User: Which surface of the target does this nanobody cover? The target is a Toll/interleukin-1 receptor domain-containing protein from Betaproteobacteria.

Target sequence: MRAEPTQLVFISYKHVEHSTRVARRLRNALEVVSDALDFRVFLDDENLRASDNWQGEVNAALDGMTHFIALLTDDFWLSPECRRELNAAINRYEDGMKTRLLFVLVDDMRPDLLSLNPDRRAGRLVSDDPKVQRIGDIHFLGPYNSAKQLVRLQWENEAVLRDQIKQLIDHFERTLPARGR

Starting nanobody: AVQLQASGGGFVQPGGSLRLSCAASGFTFSYWAMGWFRQAPGKEREFVSYIRGGGGITYYADSVKGRFTISRDNSKNTVYLQMNSLRAEDTATYYCAKEKGFKFDYDNLSGYYWGQGTQVTVSS

A model of the two together, with the target as the first chain:
């Protein structure tokens, strides 16, 4: 038997209506292809929160994730849960890229919130955590569309959202290891 | 706490069939892979079968391929093992297992939480 590393996608999002809808749509779309592409998806949603040990389940996923998708909204950086998840992803990214970081804009999220340069954010700091502040300098990690802009997911138009999710999945597929033969 | 309750074992003649069930609680069942292992007296516990959370990917030990089928019902938090064409060498205590994390080989004993076993005895 050939052993291949398990690929696990962790989707991190602020638990508000828009982000939750986008997160569930992305999770469902990834799950359509997850068996064929040999990866698993983890989403912290209401189903998980009903579990007696949901925090332990989140911790196990953070320990094993190979891809971290942050669905960036204005309030993402202010969520303690999102910050904890992002810190774990950054630690794994810095530890030999055990986790790839995929930053995705939701709706009208402004890219300048990814910068830690105070002059560029009009005096607004997203977080005082040094690890979160450092990710502003890594906004080039993607995923990017063909126009070299971060992929955006817009929930109000179903056809647009479907297209944007497809672009994100196409990018994600290119980050998977070559399948064994 | 993870709780796994295996049942359905029993006494059966060679060539017969049994269906094992494992009721699970204490975790989000559909998110986690499950497995069956077995241990005969005086032997090490060995891998029998594995199923991912969605049910679409399964693995089997060579010794049971074609005879055993693992399945799950995520609405009932239950994993099953249908055992057909049973042989004397299938006699063992069968254990339901829940994976500990997401980065381990599916046949590695150290990667699982264990339930109580259920005895399967195949004898003429």
């Amino acid at each position: 038997m050939r052993a291949e590393p398990t690929q696990l996608v962790f989707i991190s999002y602020k638990h508000v209506e828009h982000s939750t809808r986008v997160a569930r749509r992305l999770r469902n779309a990834l799950e359509v292809v997850s068996d064929a592409l040999d990866f698993r998806v983890f989403l912290d949603d209401e189903n998980l929160r009903a579990s007696d040990n949901w925090q332990g389940e989140v911790n196990a996923a953070l320990d094993g994730m190979t891809h971290f998708i942050a669905l960036l909204t204005d309030d993402f950086w202010l969520s303690p849960e999102c910050r904890r998840e992002l810190n774990a992803a950054i630690n794994r990214y810095e530890d030999g890229m055990k986790t790839r970081l995929l930053f995705v804009l939701v709706d009208d999220m402004r890219p300048d919130l990814l910068s830690l340069n105070p002059d560029r954010r009009a005096g607004r700091l997203v977080s005082d955590d040094p690890k979160v502040q450092r990710i502003g300098d890594i906004h080039f990690l993607g995923p990017y569309n063909s126009a070299k802009q971060l992929v955006r997911l817009q929930w109000e138009n179903e056809a647009v959202l479907r297209d944007q999710i497809k672009q994100l999945i196409d990018h994600f597929e290119r980050t998977l290891p070559a399948r064994g033969r | 706490a993870v709780q796994l309750q295996a049942s359905g074992g029993g006494f059966v003649q060679p060539g017969g069939s049994l269906r094992l069930s494992c009721a699970a609680s204490g975790f989000t069942f559909s998110y986690w892979a499950m497995g069956w292992f077995r241990q005969a007296p005086g032997k090490e516990r060995e891998f029998v079968s594995y199923i991912r959370g969605g049910g679409g990917i399964t693995y089997y030990a060579d010794s049971v391929k074609g005879r055993f089928t693992i399945s799950r019902d995520n609405s009932k938090n239950t994993v099953y093992l249908q055992m057909n064409s049973l042989r004397a060498e299938d006699t063992a205590t069968y254990y339901c297992a829940k994976e500990k994390g997401f980065k381990f080989d599916y046949d590695n004993l150290s990667g699982y939480y264990w339930g109580q076993g259920t005895q399967v005895t195949v004898s003429s």

Expert: It covers a patch of strands and flanking helices, where the target's hydrophobic Leu8, Phe42 and Leu48 lie among charged Asp35, Asp38, Arg40 and Glu57. All structures and outcomes here are computed, not measured. Numbering is sequential along each chain, with no antibody scheme.

User: What happens with Gly54 to Thr in CDR2 and Tyr106 to Glu in CDR3?

Expert: Gly54 has no steady contact, and Tyr106 grazes the target's Met1. The variant is predicted to bind better and becomes the incumbent. Thr54 hydrogen-bonds to target Asp35, and binder Phe102 gains packing on target Phe42. Glu106 has no steady partner, so the new bond is a plausible cause, though neither swap is isolated.

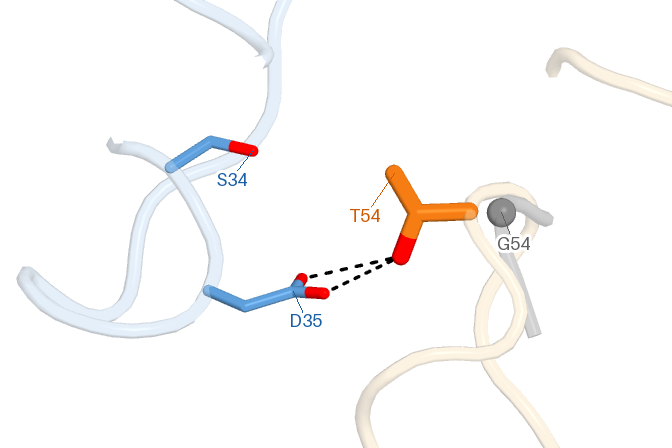
Gly54 to Thr near target Ser34 and Asp35, with the old residue gray, the new orange and the target blue. Dashes in these pictures mark polar contacts in a single prediction; the text counts only contacts that most of the models share.

User: And Thr28 to Asn in CDR1, with Ile57 to Lys in CDR2?

Expert: Thr28 rests against target Leu48 and hydrogen-bonds to Glu57, while Ile57 lies against target Asp35. The pair is expected to hurt badly. No reliable pose emerges, so disruption of those contacts is only an inference.

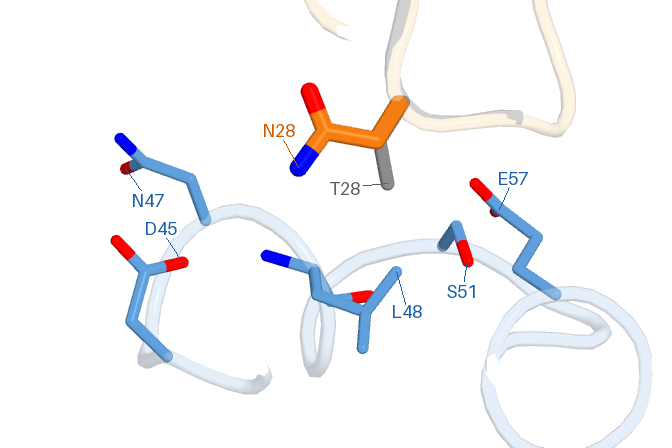
Thr28 to Asn, overlaid on the incumbent's pose near target Leu48 and Glu57.

User: What about Phe27 to Asp in CDR1 and Arg52 to Asn in CDR2?

Expert: Phe27 brushes target Ser51 and Glu57. Arg52 forms a salt bridge with target Asp38 and lies against Arg40 despite their like charges. Predicted binding is far worse, with no dependable placement. Asparagine cannot keep that salt bridge, which may contribute.

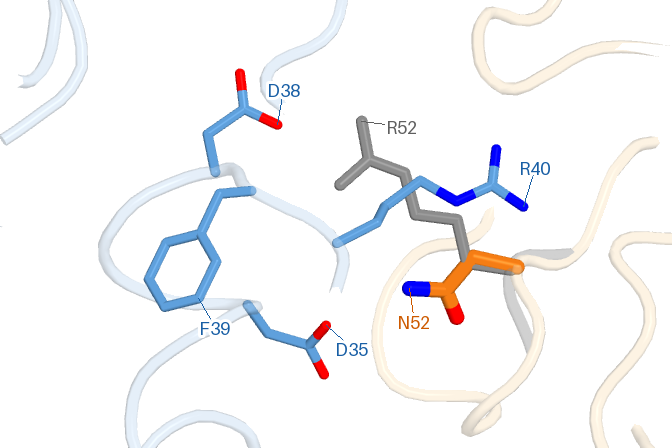
Arg52 to Asn, overlaid on the incumbent's pose near target Asp38 and Arg40.

User: Suppose the swaps are Arg52 to Lys and, in CDR3, Phe102 to Trp?

Expert: Arg52 pairs with target Asp38, and Phe102 nestles among target Leu8, Arg40, Phe42, Ala60 and Ala61. These swaps are expected to reduce affinity sharply, and the pose is uncertain. Charge and aromatic character survive, so shape probably matters at one or both positions.

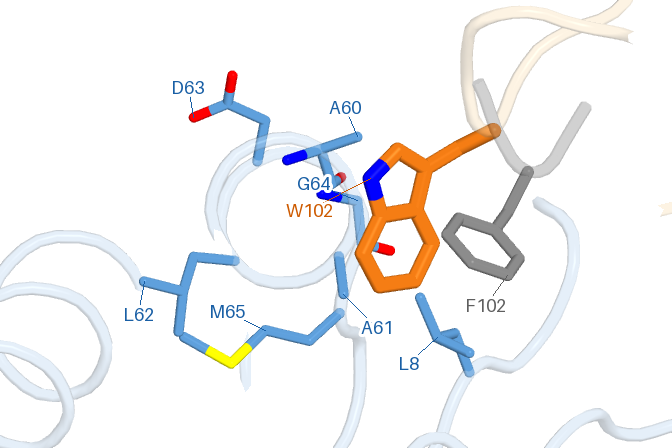
Phe102 to Trp, overlaid on the incumbent's pose near target Leu8, Ala60 and Ala61.

User: How do Gly26 to Asn in CDR1 and Gly101 to Thr in CDR3 fare?

Expert: Gly26 skims target Ser51, and Gly101 has no steady partner. The modelled interface improves, making this the incumbent. Asn26 lightly touches target Ser51, Asp52 and Asn53, Thr101 makes no lasting contact, and binder Phe104 and Glu106 settle against target Met1. Replacing flexible glycines may steady the loops.

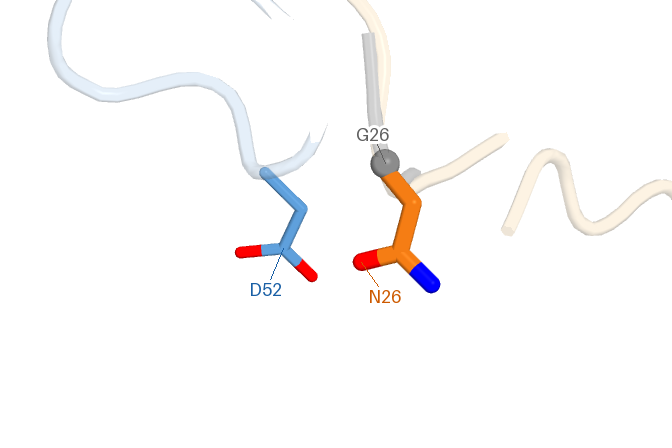
Gly26 to Asn near target Asp52.

User: What of Tyr31 to Ile in CDR1 and Phe104 to Leu in CDR3?

Expert: Tyr31 packs against target Phe42 and Leu48 and hydrogen-bonds to Asp45 and the Leu43 backbone. Phe104 leans on target Met1. This variant is predicted to bind worse. Ile31 retains only target Phe42 and a backbone bond to Arg40, Leu104 grazes target Thr6, and binder Phe102 loses target Phe42. The missing tyrosine ring and hydroxyl likely contribute.

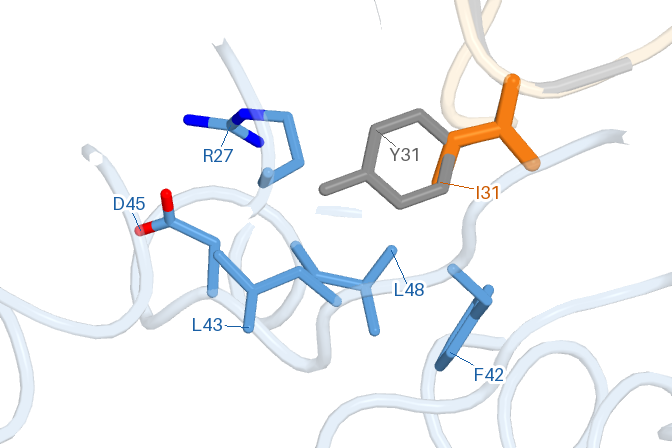
Tyr31 to Ile near target Phe42, Leu43, Asp45 and Leu48.

User: And a round with Arg52 to Asp and Ile57 to Tyr?

Expert: Arg52 bridges to target Asp38, and Ile57 contacts target Asp35. Expected affinity drops steeply, and no convincing pose results. An aspartate at 52 could repel the acid that arginine attracts.

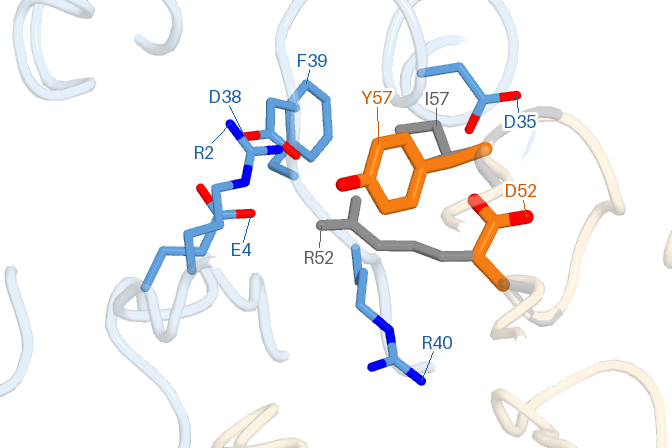
Arg52 to Asp and Ile57 to Tyr, overlaid on the incumbent's pose near target Asp35, Asp38 and Arg40.

User: What about Ala33 to Ser in CDR1 with Thr54 to Pro?

Expert: Ala33 just reaches target Arg40, and Thr54 bonds to target Asp35. The modelled interface deteriorates. Ser33 and the binder's Gly53 backbone bond to target Arg40, and its Gly56 backbone to Asp35, but Pro54 makes only glancing contacts. Losing threonine's bond, or constraining the loop, may outweigh those gains.

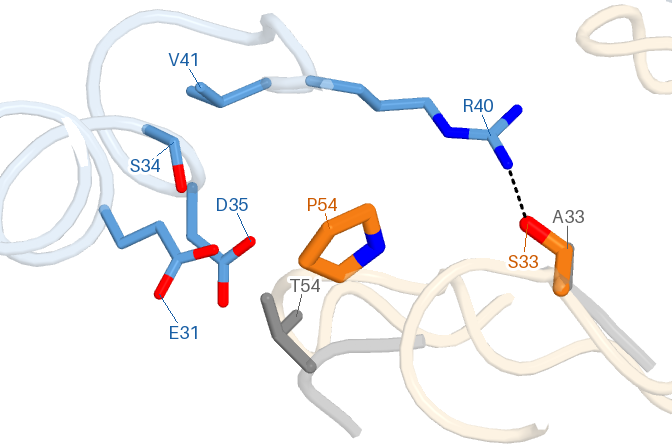
Thr54 to Pro and Ala33 to Ser near target Glu31, Asp35 and Arg40.

User: Within CDR1, how about Asn26 to Pro and Trp32 to Phe?

Expert: Asn26 brushes the target loop around Asp52. Trp32 hydrogen-bonds to target Glu57 and packs against it and Ala60. The swaps are expected to hurt. Pro26 loses contact, Phe32 keeps only the Glu57 packing, and binder Thr28 loses its backbone bond there. Phenylalanine lacks tryptophan's ring NH donor, a likely factor.

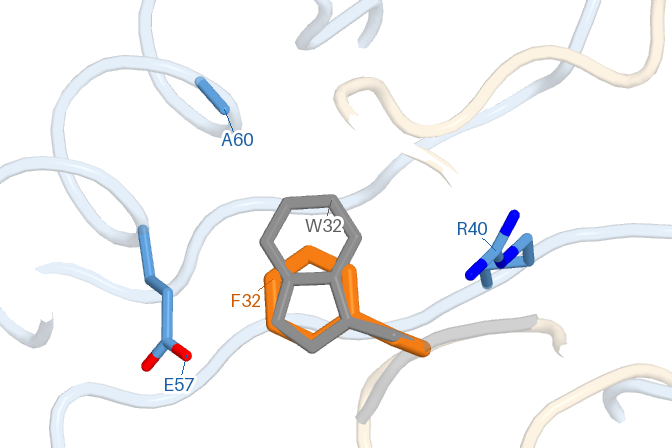
Trp32 to Phe near target Glu57 and Ala60.

User: What do Ile57 to Ser and Glu106 to Ile do?

Expert: The old residues rest on target Asp35 and Met1, respectively. The variant is predicted to bind far worse. Ser57 bonds to Asp35 while binder Thr54 stops doing so, and Ile106 has no steady partner. The binder seems to give up packing merely to exchange one Asp35 bond for another.

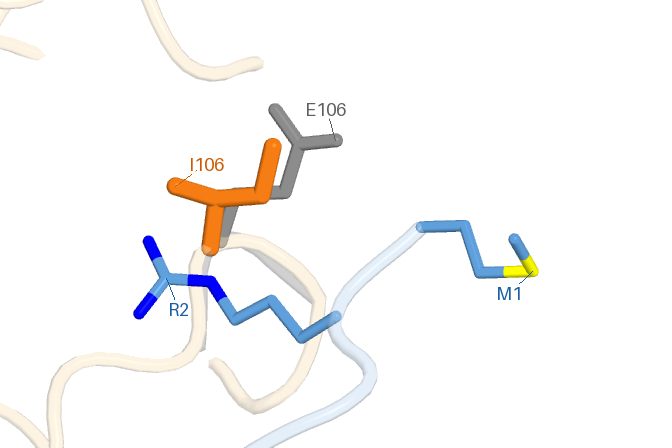
Glu106 to Ile near target Met1 and Arg2.

User: And Ala33 to Ser with Glu106 to Tyr?

Expert: Ala33 grazes target Arg40, and Glu106 lies against target Met1. This round is expected to reduce affinity. Ser33 still only grazes Arg40, Tyr106 moves onto target Arg2, and binder Lys103 gains a salt bridge with target Asp63. The contacts don't readily explain the decline.

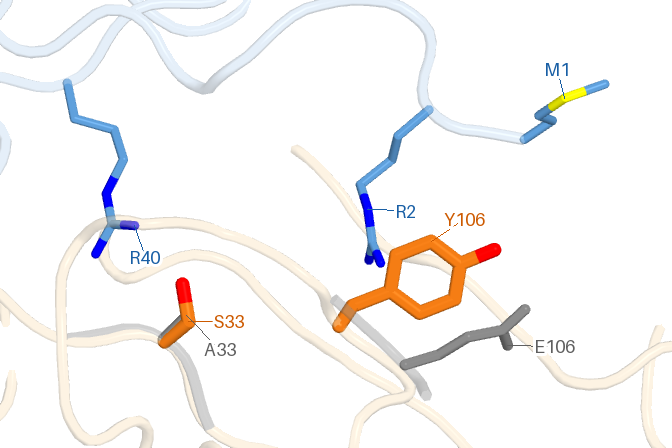
Glu106 to Tyr and Ala33 to Ser near target Met1, Arg2 and Arg40.

User: What about Tyr31 to Val and Phe102 to Val?

Expert: Both rings touch target Phe42, with Tyr31 also on Leu48 and Phe102 on Leu8. Predicted binding is much worse, without a trustworthy pose. Valines are probably too short to cover this hydrophobic patch.

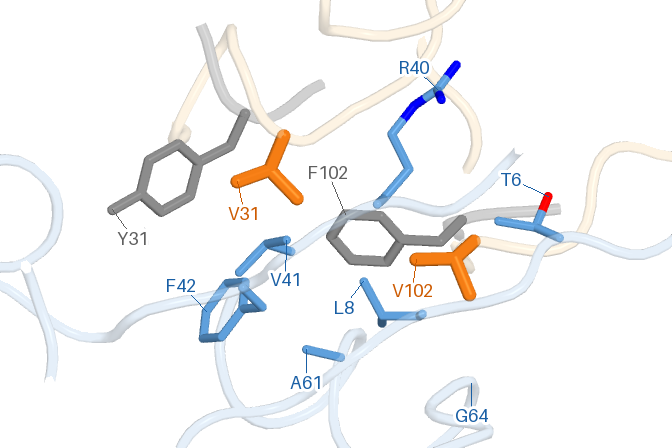
Phe102 to Val and Tyr31 to Val near target Leu8, Arg40 and Phe42.

User: How about Met34 to Leu in CDR1 and Gly56 to Arg in CDR2?

Expert: Met34 has no steady target contact, and Gly56 skims target Asp35. The modelled interface deteriorates greatly. Leu34 also lacks a partner, while Arg56 gains packing and a salt bridge with Asp35. Contacts don't account for this, though altered loop shape might.

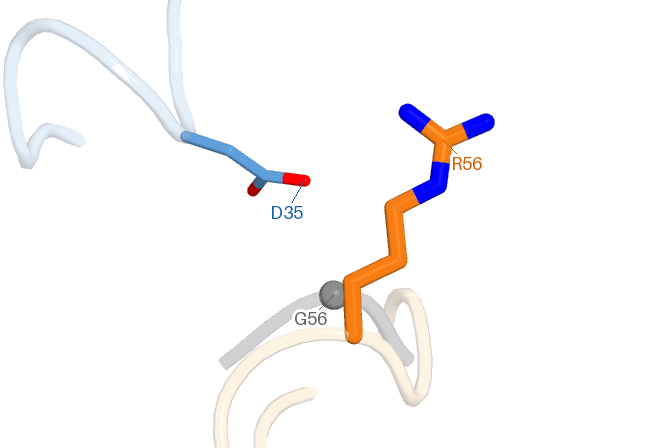
Gly56 to Arg near target Asp35.

User: And Tyr31 to Val with Tyr50 to His in CDR2?

Expert: Tyr31 engages target Phe42, Leu43, Asp45 and Leu48, whereas Tyr50 brushes target Arg40. The pair is expected to hurt severely. Val31 keeps just Phe42 and the backbone bond to Arg40, His50 has no steady contact, and binder Phe104 and Glu106 release target Met1. This again suggests that position 31 needs tyrosine's reach.

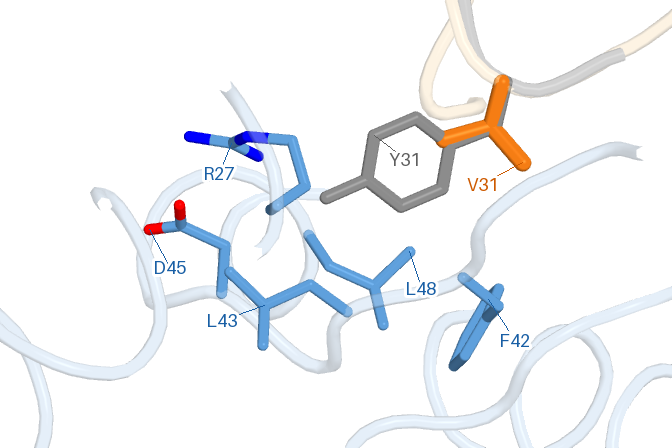
Tyr31 to Val near target Phe42, Asp45 and Leu48.

User: What follows from Trp32 to Tyr and Ile57 to Thr?

Expert: Trp32 contacts target Glu57 and Ala60, and Ile57 target Asp35. The variant is predicted to bind far worse. Tyr32 bonds to Glu57 and Thr57 to Asp35, but their packing disappears, the pose shifts, and binder Thr28 loses its bonds to Glu57. Hydrogen bonds apparently cannot replace close fit here.

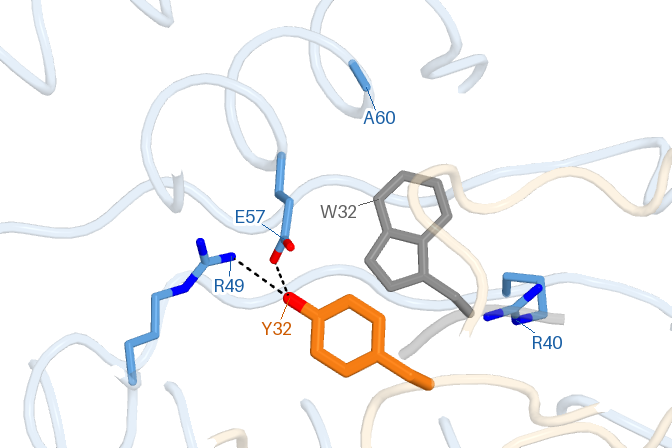
Trp32 to Tyr near target Glu57 and Ala60.

User: What if Ala33 to Ser accompanies Gly56 to Arg?

Expert: The old residues lightly touch target Arg40 and Asp35, respectively. The combination is expected to reduce affinity. Ser33 bonds to Arg40 and Arg56 forms a salt bridge with Asp35, but binder Phe102 loses its backbone bond to target Thr6. The added contacts may come at a cost to the surrounding fit.

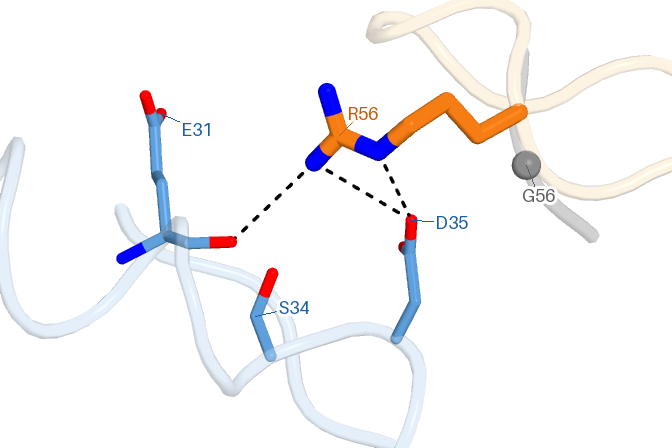
Gly56 to Arg near target Glu31, Ser34 and Asp35.

User: In CDR3, what about Lys103 to Arg and Phe104 to Leu?

Expert: Lys103 grazes target Thr6, and Phe104 rests on target Met1. The modelled interface deteriorates sharply. Arg103 has no steady partner, Leu104 only brushes target Arg2, and binder Trp32 comes off target Ala60. Both Leu104 variants lose that position's Met1 packing, suggesting the ring matters, though neither isolates it.

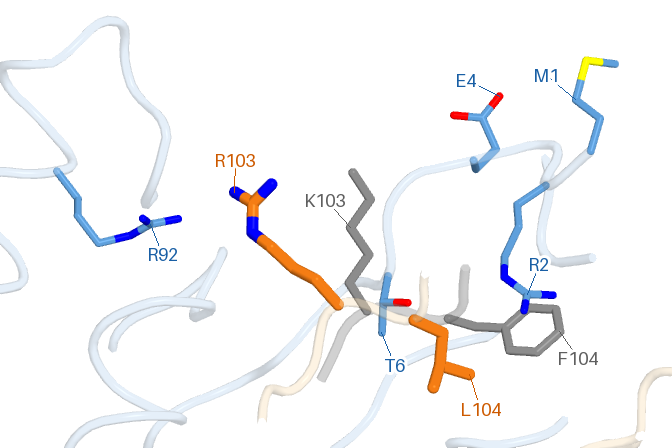
Phe104 to Leu and Lys103 to Arg near target Met1, Arg2 and Thr6.

User: Which design ranks best overall?

Expert: The incumbent from round five, carrying Gly26 to Asn, Gly54 to Thr, Gly101 to Thr and Tyr106 to Glu. It is predicted to bind far better than the start, with moderate confidence in its interface.

Its sequence: AVQLQASGGGFVQPGGSLRLSCAASNFTFSYWAMGWFRQAPGKEREFVSYIRGTGGITYYADSVKGRFTISRDNSKNTVYLQMNSLRAEDTATYYCAKEKTFKFDEDNLSGYYWGQGTQVTVSS

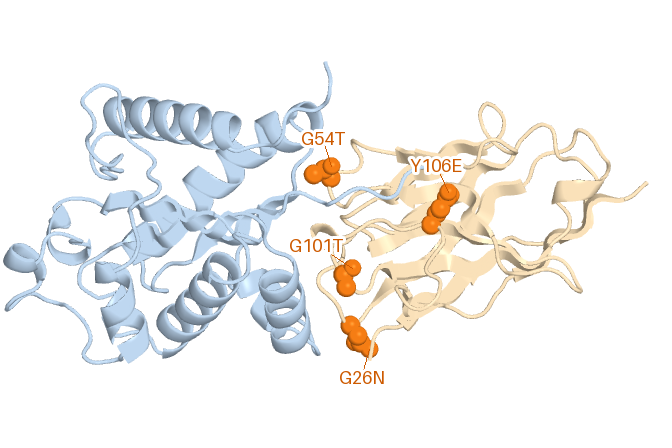
The whole final complex, with the target pale blue, the binder pale orange and changed side chains as orange spheres.

User: So what does this target want from a binder?

Expert: The predictions favor an aromatic core. Binder Tyr31 covers target Phe42 and Leu48 while bonding to Asp45, binder Trp32 both packs against and bonds to target Glu57, and binder Phe102 fits among target Leu8, Phe42, Ala60 and Ala61.

Around that core, they favor the binder's Arg52 and Glu99 opposite target Asp38 and Arg40, and its small polar Thr28 and Thr54 at target Glu57 and Asp35. The binder's nonpolar Ile57 lies against that same aspartate, and its Phe104, Glu106 and framework Phe47 gather around target Met1.

They disfavor shrinking or reshaping the core aromatics, replacing Arg52, making position 57 polar, and introducing Ser33 or Arg56, even when a new hydrogen bond or salt bridge appears. Because the swaps all come in pairs, each single-position preference remains an inference.